The target is the hydrogenase maturation factor HypA from an unclassified Bacteroidota organism.

Target sequence: MHELSIVTNILDTIEENAISHNATIVHEIELEVGELAGVEFDALEFAMEHAPKSELLKNVKFNILKVKPIAKCQICQFEFETSEYASDCPKCKSFKTEIIKGNELKIKSFKMD

Starting minibinder: SDALLEEALRRASRARSRRELLRAYYEYQAALAYREIERRGARSARAQRAVYREIMDAVDEEGFERFLELVREYAQ

Co-folded model of the target and the binder:
Amino acid sequence: MHELSIVTNILDTIEENAISHNATIVHEIELEVGELAGVEFDALEFAMEHAPKSELLKNVKFNILKVKPIAKCQICQFEFETSEYASDCPKCKSFKTEIIKGNELKIKSFKMD
Amino acid sequence: SDALLEEALRRASRARSRRELLRAYYEYQAALAYREIERRGARSARAQRAVYREIMDAVDEEGFERFLELVREYAQ
């Protein structure tokens, strides 16, 4: 499952960083996840709950910041919220639009001691 | 362990929605990974995550269809 691999990679990265800073606990991991990132949120939540965790991560909380998709018209430069990859510009009706936000998946921050 | 796999199959056989069935499938996948972690004796969380990732990489599009076959066999 794609989402399980994503979560385990995130936990490996965070754990390495926390160890290198001599942290004793990670409290919180904040993720930015675009609504068009191709990730099933139920699967992502399952993976966050069930992935193997060390003492460093035993009580960690995941905060998912869902990023709404924003498209930009290549003709008139109008920026608009969209629910899909292929949407016409509501201002000039051009089909030449491009997603500029809402397809990312990344670690925004994490909090540790 | 085999107990976790059987639990996932049981939940799948009783599922009343697609959401419940998908949840049972996730539990089945996790159970496979934990069984292999136990079999290999992976002790650290990092080692356990490596096995977890390896098992998830081995599961392909056939995995869900195979899961449904096992559910049907379980329900007989």
């Amino acid at each position: 499952m794609h989402e399980l691999s994503i979560v385990t990679n995130i936990l490996d990265t965070i754990e390495e960083n926390a160890i290198s800073h001599n942290a004793t606990i990670v409290h919180e991991i904040e993720l930015e996840v675009g609504e068009l990132a191709g990730v099933e949120f139920d699967a992502l939540e399952f993976a966050m709950e069930h992935a193997p965790k060390s003492e460093l991560l035993k009580n960690v909380k995941f905060n998912i910041l869902k990023v709404k998709p924003i498209a930009k018209c290549q003709i008139c430069q109008f920026e608009f919220e969209t629910s899909e990859y292929a949407s016409d510009c509501p201002k000039c009706k051009s089909f030449k639009t491009e997603i500029i936000k809402g397809n990312e998946l990344k670690i925004k921050s994490f909090k540790m001691d | 362990s085999d107990a976790l796999l059987e639990e996932a199959l049981r939940r799948a056989s009783r599922a009343r929605s697609r959401r419940e069935l998908l949840r049972a499938y996730y539990e089945y996948q996790a159970a496979l990974a934990y069984r292999e972690i136990e079999r290999r004796g992976a002790r650290s969380a990092r080692a356990q995550r490596a096995v977890y990732r390896e098992i998830m990489d081995a599961v392909d599009e056939e995995g869900f269809e195979r899961f449904l076959e096992l559910v049907r066999e379980y329900a007989q």

Every structure here is computed, and every statement about binding is inferred from those predictions rather than measured.

## Step 1: Gln48 to Tyr

The starting design is our first reference, the design a substitution is made in and compared with. Its Gln48, in helix 3, rests against the target's Pro52. What happens if it becomes Tyr?

The variant is a far poorer predicted binder. It has no reliable placement on the target, perhaps because a rigid ring cannot fit where the flexible Gln does.

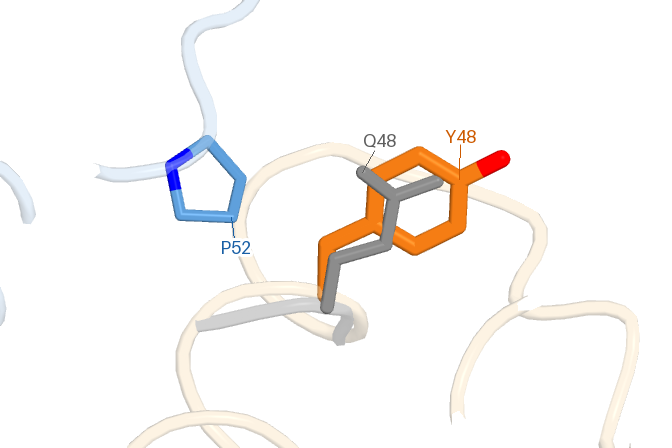
Gln48 to Tyr beside target Pro52, with the old side chain in gray, the new one in orange and the target in blue. Dashes in these pictures mark polar contacts in a single prediction; a bond that most other predictions lack is treated as absent in the text.

## Step 2: Gln48 to Trp

Aromatic faces often stack against proline. How does Gln48 to Trp fare beside the target's Pro52?

It is predicted to bind far worse, and its position on the target is uncertain. Both results suggest that this spot has little room for a large ring, and Gln48 stays.

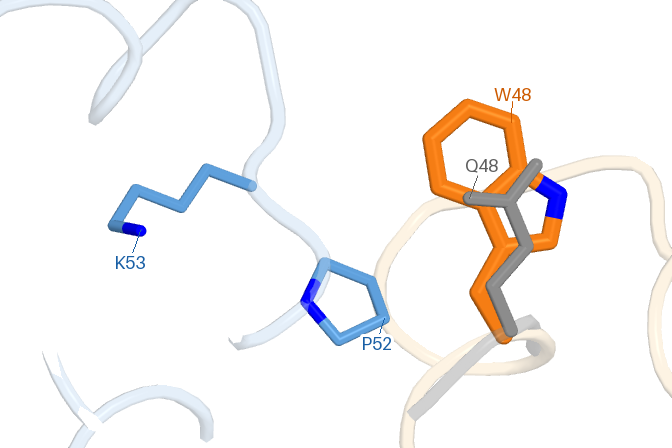
Gln48 to Trp, with target Pro52 and Lys53.

## Step 3: Ala45 to Leu

The binder's Ala45, early in helix 3, touches Lys53 and Ser54 in a target loop. What does the larger, more hydrophobic Leu do here?

The substitution is predicted to be very harmful. No dependable complex emerges, possibly because Leu crowds a close approach between helix and loop.

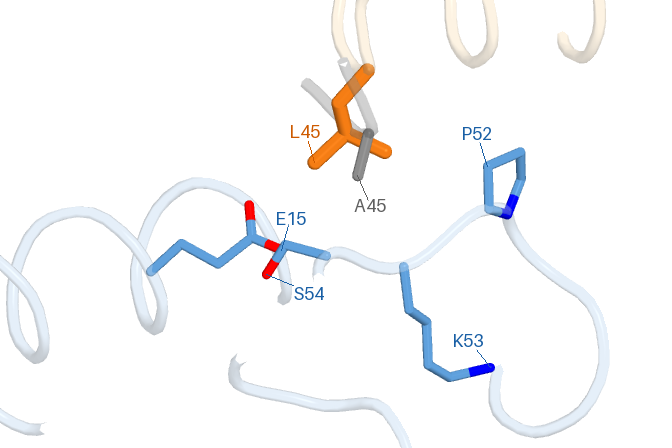
Ala45 to Leu, with target Glu15, Pro52, Lys53 and Ser54.

## Step 4: Ala45 to Ser

What about Ala45 to Ser, which adds only a hydroxyl beside the target's Lys53 and Ser54?

This is predicted to be harmless, with no gain, so the reference keeps Ala. Ser45 retains both contacts and forms a hydrogen bond to target Glu15. Small size seems to matter more here than polarity.

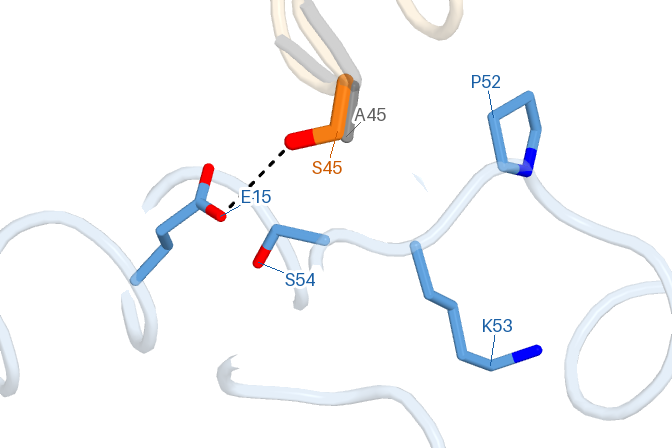
Ala45 to Ser, with target Glu15, Pro52, Lys53 and Ser54.

## Step 5: Arg49 to Asp

Arg49, in binder helix 3, lies against the target's Thr8, Leu11 and Pro52, forms salt bridges with Asp12 and Glu15, and hydrogen-bonds to the Pro52 backbone. What follows if it becomes Asp?

The design is predicted to bind far worse and cannot be placed with confidence. A short, negative side chain probably forfeits those bonds while repelling the two target acids.

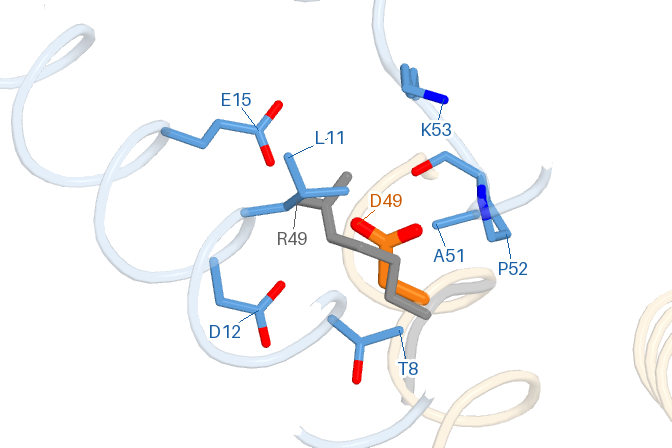
Arg49 to Asp, laid onto the reference pose, with target residues including Thr8, Asp12, Glu15 and Pro52.

## Step 6: Glu27 to Leu

In binder helix 2, Glu27 leans on the target's Phe46. Does replacing it with nonpolar Leu make a difference?

Predicted binding is about the same, and Glu27 stays. Leu27 only grazes target Phe46 and His50, while binder Arg23 loses its contact with Phe46 and its salt bridge to target Glu49. Those interactions appear dispensable.

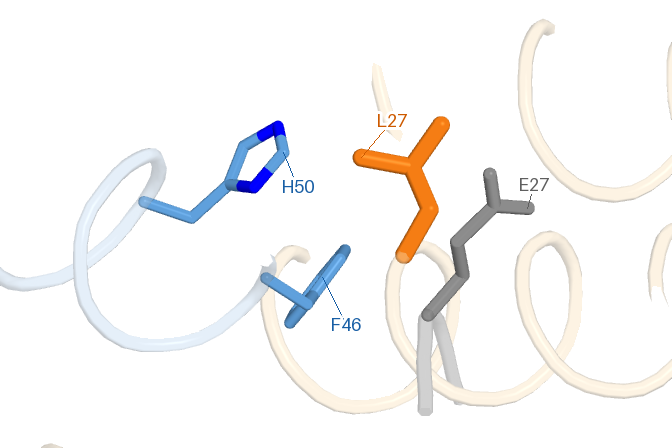
Glu27 to Leu, with target Phe46 and His50.

## Step 7: Tyr34 to Phe

Tyr34, in binder helix 2, touches target Pro52 and hydrogen-bonds to the backbone of His50. What comes of removing its hydroxyl with Tyr34 to Phe?

The result is a comparable predicted binder, leaving the reference unchanged. The ring still meets Pro52, but the hydrogen bond is gone. Elsewhere the binder gains contacts with target Met1 and Thr8, and its Tyr52 loses target Leu4. Either the bond contributes little or these shifts offset its loss.

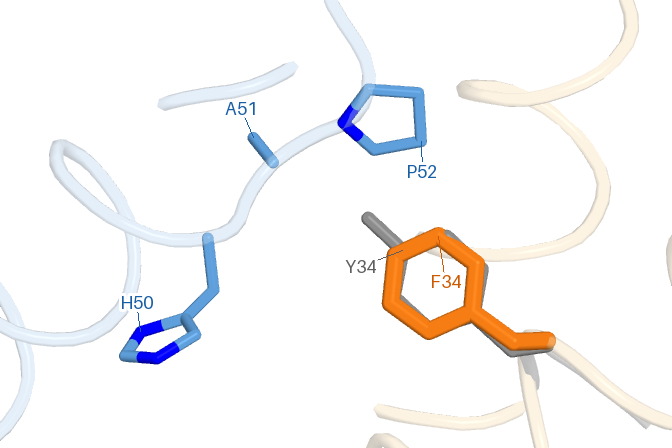
Tyr34 to Phe, with target His50, Ala51 and Pro52.

## Step 8: Arg49 to Tyr

The binder's Arg49 combines close packing with salt bridges to target Asp12 and Glu15. How does Tyr, large and polar but uncharged, do in its place?

It makes a much poorer predicted binder, with no trustworthy bound arrangement. Bulk and a hydroxyl apparently cannot replace a flexible, positively charged side chain.

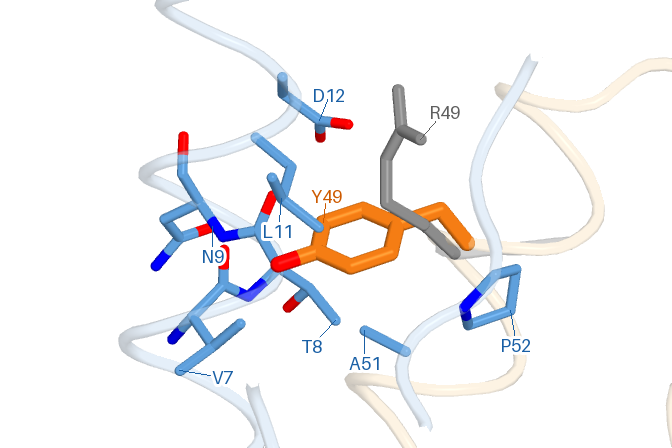
Arg49 to Tyr, laid onto the reference pose, with target residues including Thr8, Leu11, Asp12 and Pro52.

## Step 9: Arg49 to Ile

The same Arg also covers nonpolar surface on the target's Leu11 and Pro52. What does the purely hydrophobic Arg49 to Ile bring?

It is predicted to bind worse, though the drop is smaller than with Asp or Tyr. Its placement is again uncertain. All three replacements lack the positive charge that complements the target's acids, a likely shared cause, and Arg49 remains.

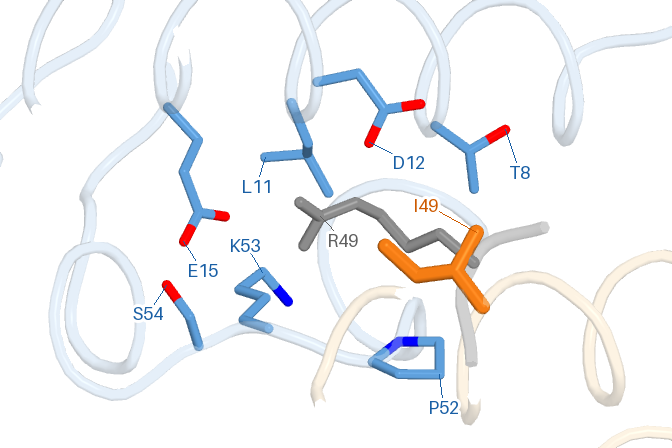
Arg49 to Ile, with target residues including Leu11, Asp12, Glu15 and Pro52.

## Step 10: Tyr52 to Phe

Tyr52, in binder helix 3, sits against the target's Leu4 and Pro52. Does trimming it to Phe matter?

The variant is a better predicted binder and becomes the reference. Phe52 keeps both contacts, and binder Asp60 gains a hydrogen bond to the backbone of target Met1. A plain ring may suit this largely nonpolar site because burying a hydroxyl without a partner is costly.

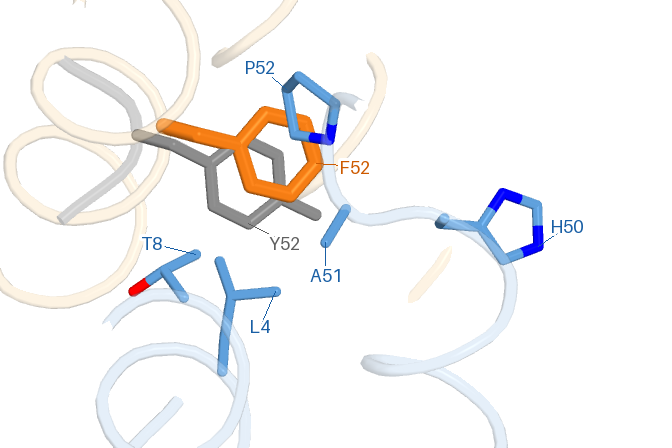
Tyr52 to Phe, with target Leu4, Thr8, His50, Ala51 and Pro52.

## Step 11: Tyr26 to Arg

In binder helix 2, Tyr26 contacts the target's Met1, Ala43 and Phe46. What happens when this ring gives way to Arg?

The substitution is predicted to be helpful and joins Phe52 in the reference. Arg26 touches Ala43 and Phe46, and binder Arg53 now reaches target Leu4. Meanwhile binder Glu27 and Ala30 lose target Phe46, and binder Met56 loses packing against target Met1. Attraction to the target's nearby Glu40 and Asp42 may contribute, but Arg26 shows no salt bridge, so the contacts leave the reason open.

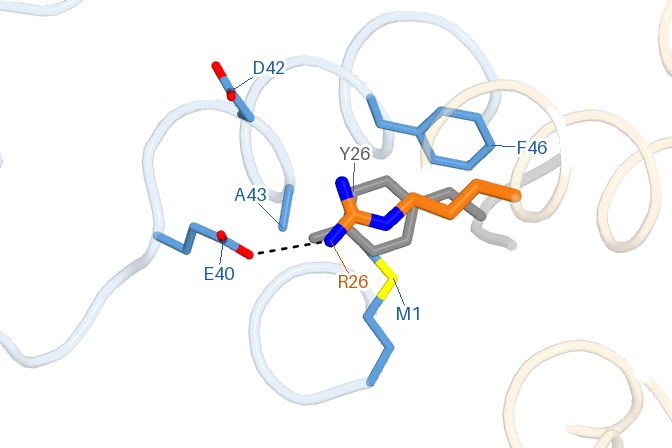
Tyr26 to Arg, with target Met1, Glu40, Asp42, Ala43 and Phe46.

## Step 12: Phe52 to Trp

In the current reference, Phe52 nestles among the target's Leu4, His50, Ala51 and Pro52. How does the larger Trp compare?

It is predicted to bind worse, so Phe52 stays. Trp52 keeps those neighbors and adds target Thr8 and Ala47, while binder Arg26 and Glu27 pick up target Met1 and Phe46, respectively. More contact need not mean a better fit: Trp may strain the site or, like Tyr, bring a polar group where it is unwelcome.

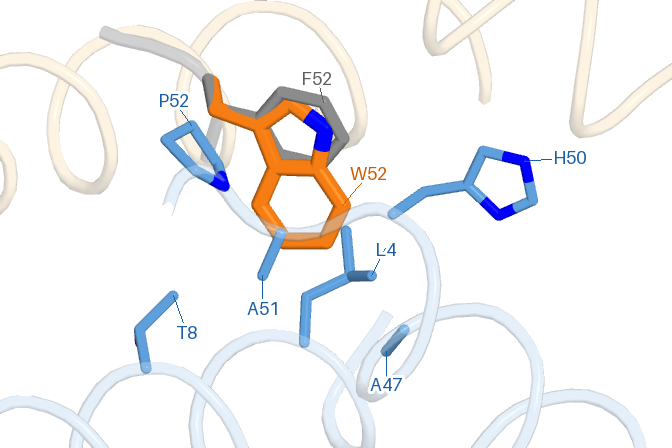
Phe52 to Trp, with target Leu4, Thr8, Ala47, His50, Ala51 and Pro52.

## Step 13: Arg35 to Ala

Arg35, in binder helix 2, has no lasting contact with the target. Does shortening it to Ala change anything?

The substitution is predicted to be harmless but is not carried forward. Ala35 also stays clear of the target, which likely explains the indifference, although binder Arg26 gains a contact with target Met1.

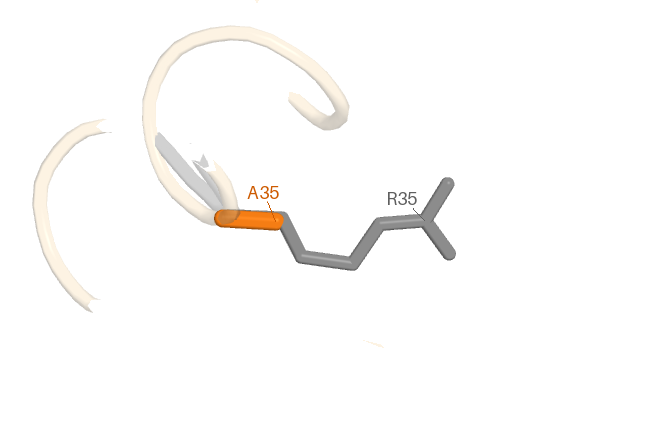
Arg35 to Ala, with no target residue close enough to draw.

## Step 14: Ser44 to Thr

Ser44 lies in the binder loop before helix 3 and does not consistently touch the target. What is the effect of Ser44 to Thr?

Predicted binding is essentially unchanged, and the reference keeps Ser. Thr44 finds no regular partner on the target either, so its extra methyl group seems to matter little.

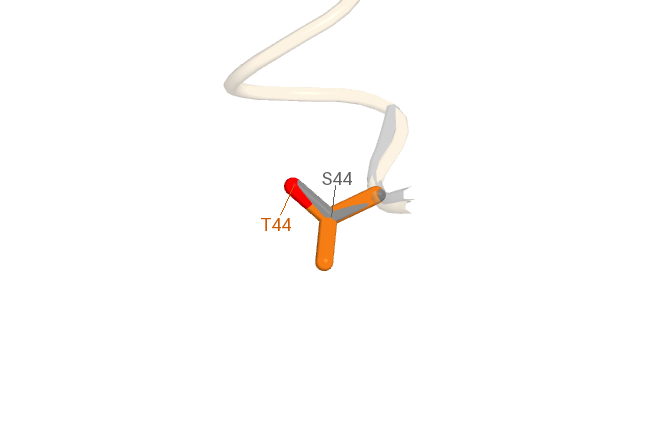
Ser44 to Thr, with no target residue near enough to show.

## Step 15: Met56 to Leu

Met56, in binder helix 3, touches both Leu4 and Phe46 of the target. How does the branched Leu serve here?

This is a poorer predicted binder, and Met56 is retained. Leu56 keeps Leu4 and makes a backbone-to-backbone hydrogen bond with target Met1, but misses Phe46. Binder Arg53 trades its contact with Leu4 for a salt bridge to target Asp12. The longer, more flexible Met may be better at spanning the two hydrophobic residues.

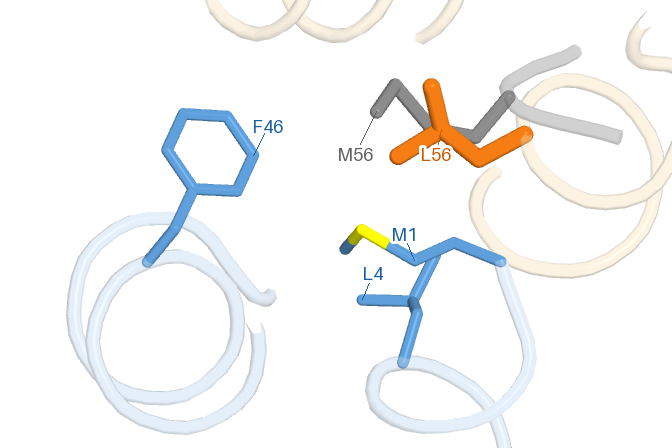
Met56 to Leu, with target Met1, Leu4 and Phe46.

## Step 16: Glu61 to Pro

Glu61 sits in the binder loop after helix 3, without a persistent target contact. What does Pro, which restricts the backbone, do there?

The design is predicted to bind better and becomes the reference. Pro61 makes no lasting target contact either, so contacts do not explain the gain. It might stiffen the loop, or removing a negative charge might help against an acidic target surface.

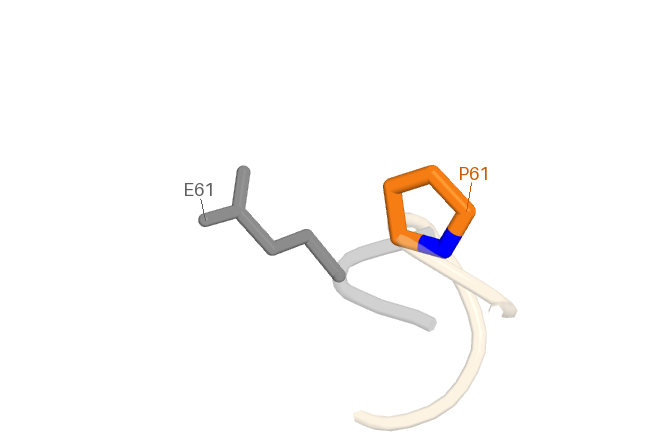
Glu61 to Pro, with no target residue within drawing range.

## The resulting design

The best design overall carries Tyr26 to Arg, Tyr52 to Phe and Glu61 to Pro. It is a far better predicted binder than the start, and its interface is modelled with confidence.

Final sequence: SDALLEEALRRASRARSRRELLRAYREYQAALAYREIERRGARSARAQRAVFREIMDAVDPEGFERFLELVREYAQ

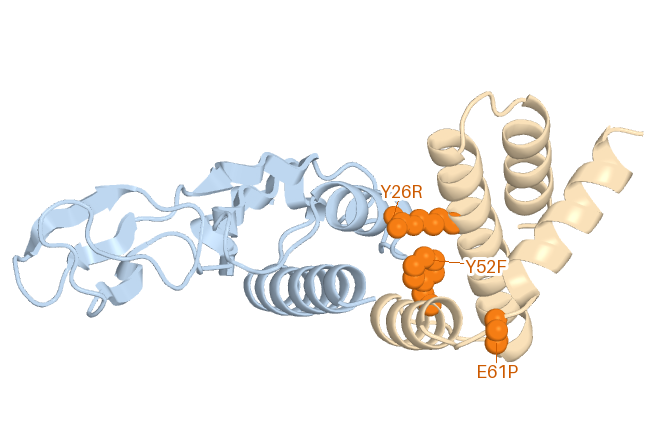
The whole final complex, with the target in pale blue, the binder in pale orange and the side chains that differ from the start as orange spheres.

## What this target wants from a binder

The predictions favor an interface carried mainly by binder helix 3, with arginines facing the target's acidic helix. The clearest case is Arg49, which pairs with target Asp12 and Glu15. Binder Arg46 forms salt bridges with target Asp12 and Glu16, binder Arg53 hydrogen-bonds to target Thr8 and Asn9, and binder Asp57 bonds to the backbone of target Met1, though no step tests these three.

Against the target's nonpolar Leu4, Phe46 and Pro52, fit seems to count more than bulk. Binder position 52 favors Phe over Tyr or Trp, and position 56 favors Met over Leu. In helix 2, Arg is preferred to Tyr at 26, while either Tyr or Phe serves at 34. Away from the contacts, Pro is preferred to Glu at 61.

The predictions argue against replacing the binder's Arg49 with an acidic or uncharged residue, and against adding bulk beside the target loop from Pro52 to Ser54. There they favor a small Ala or Ser at binder position 45, and Gln over a large aromatic ring at 48.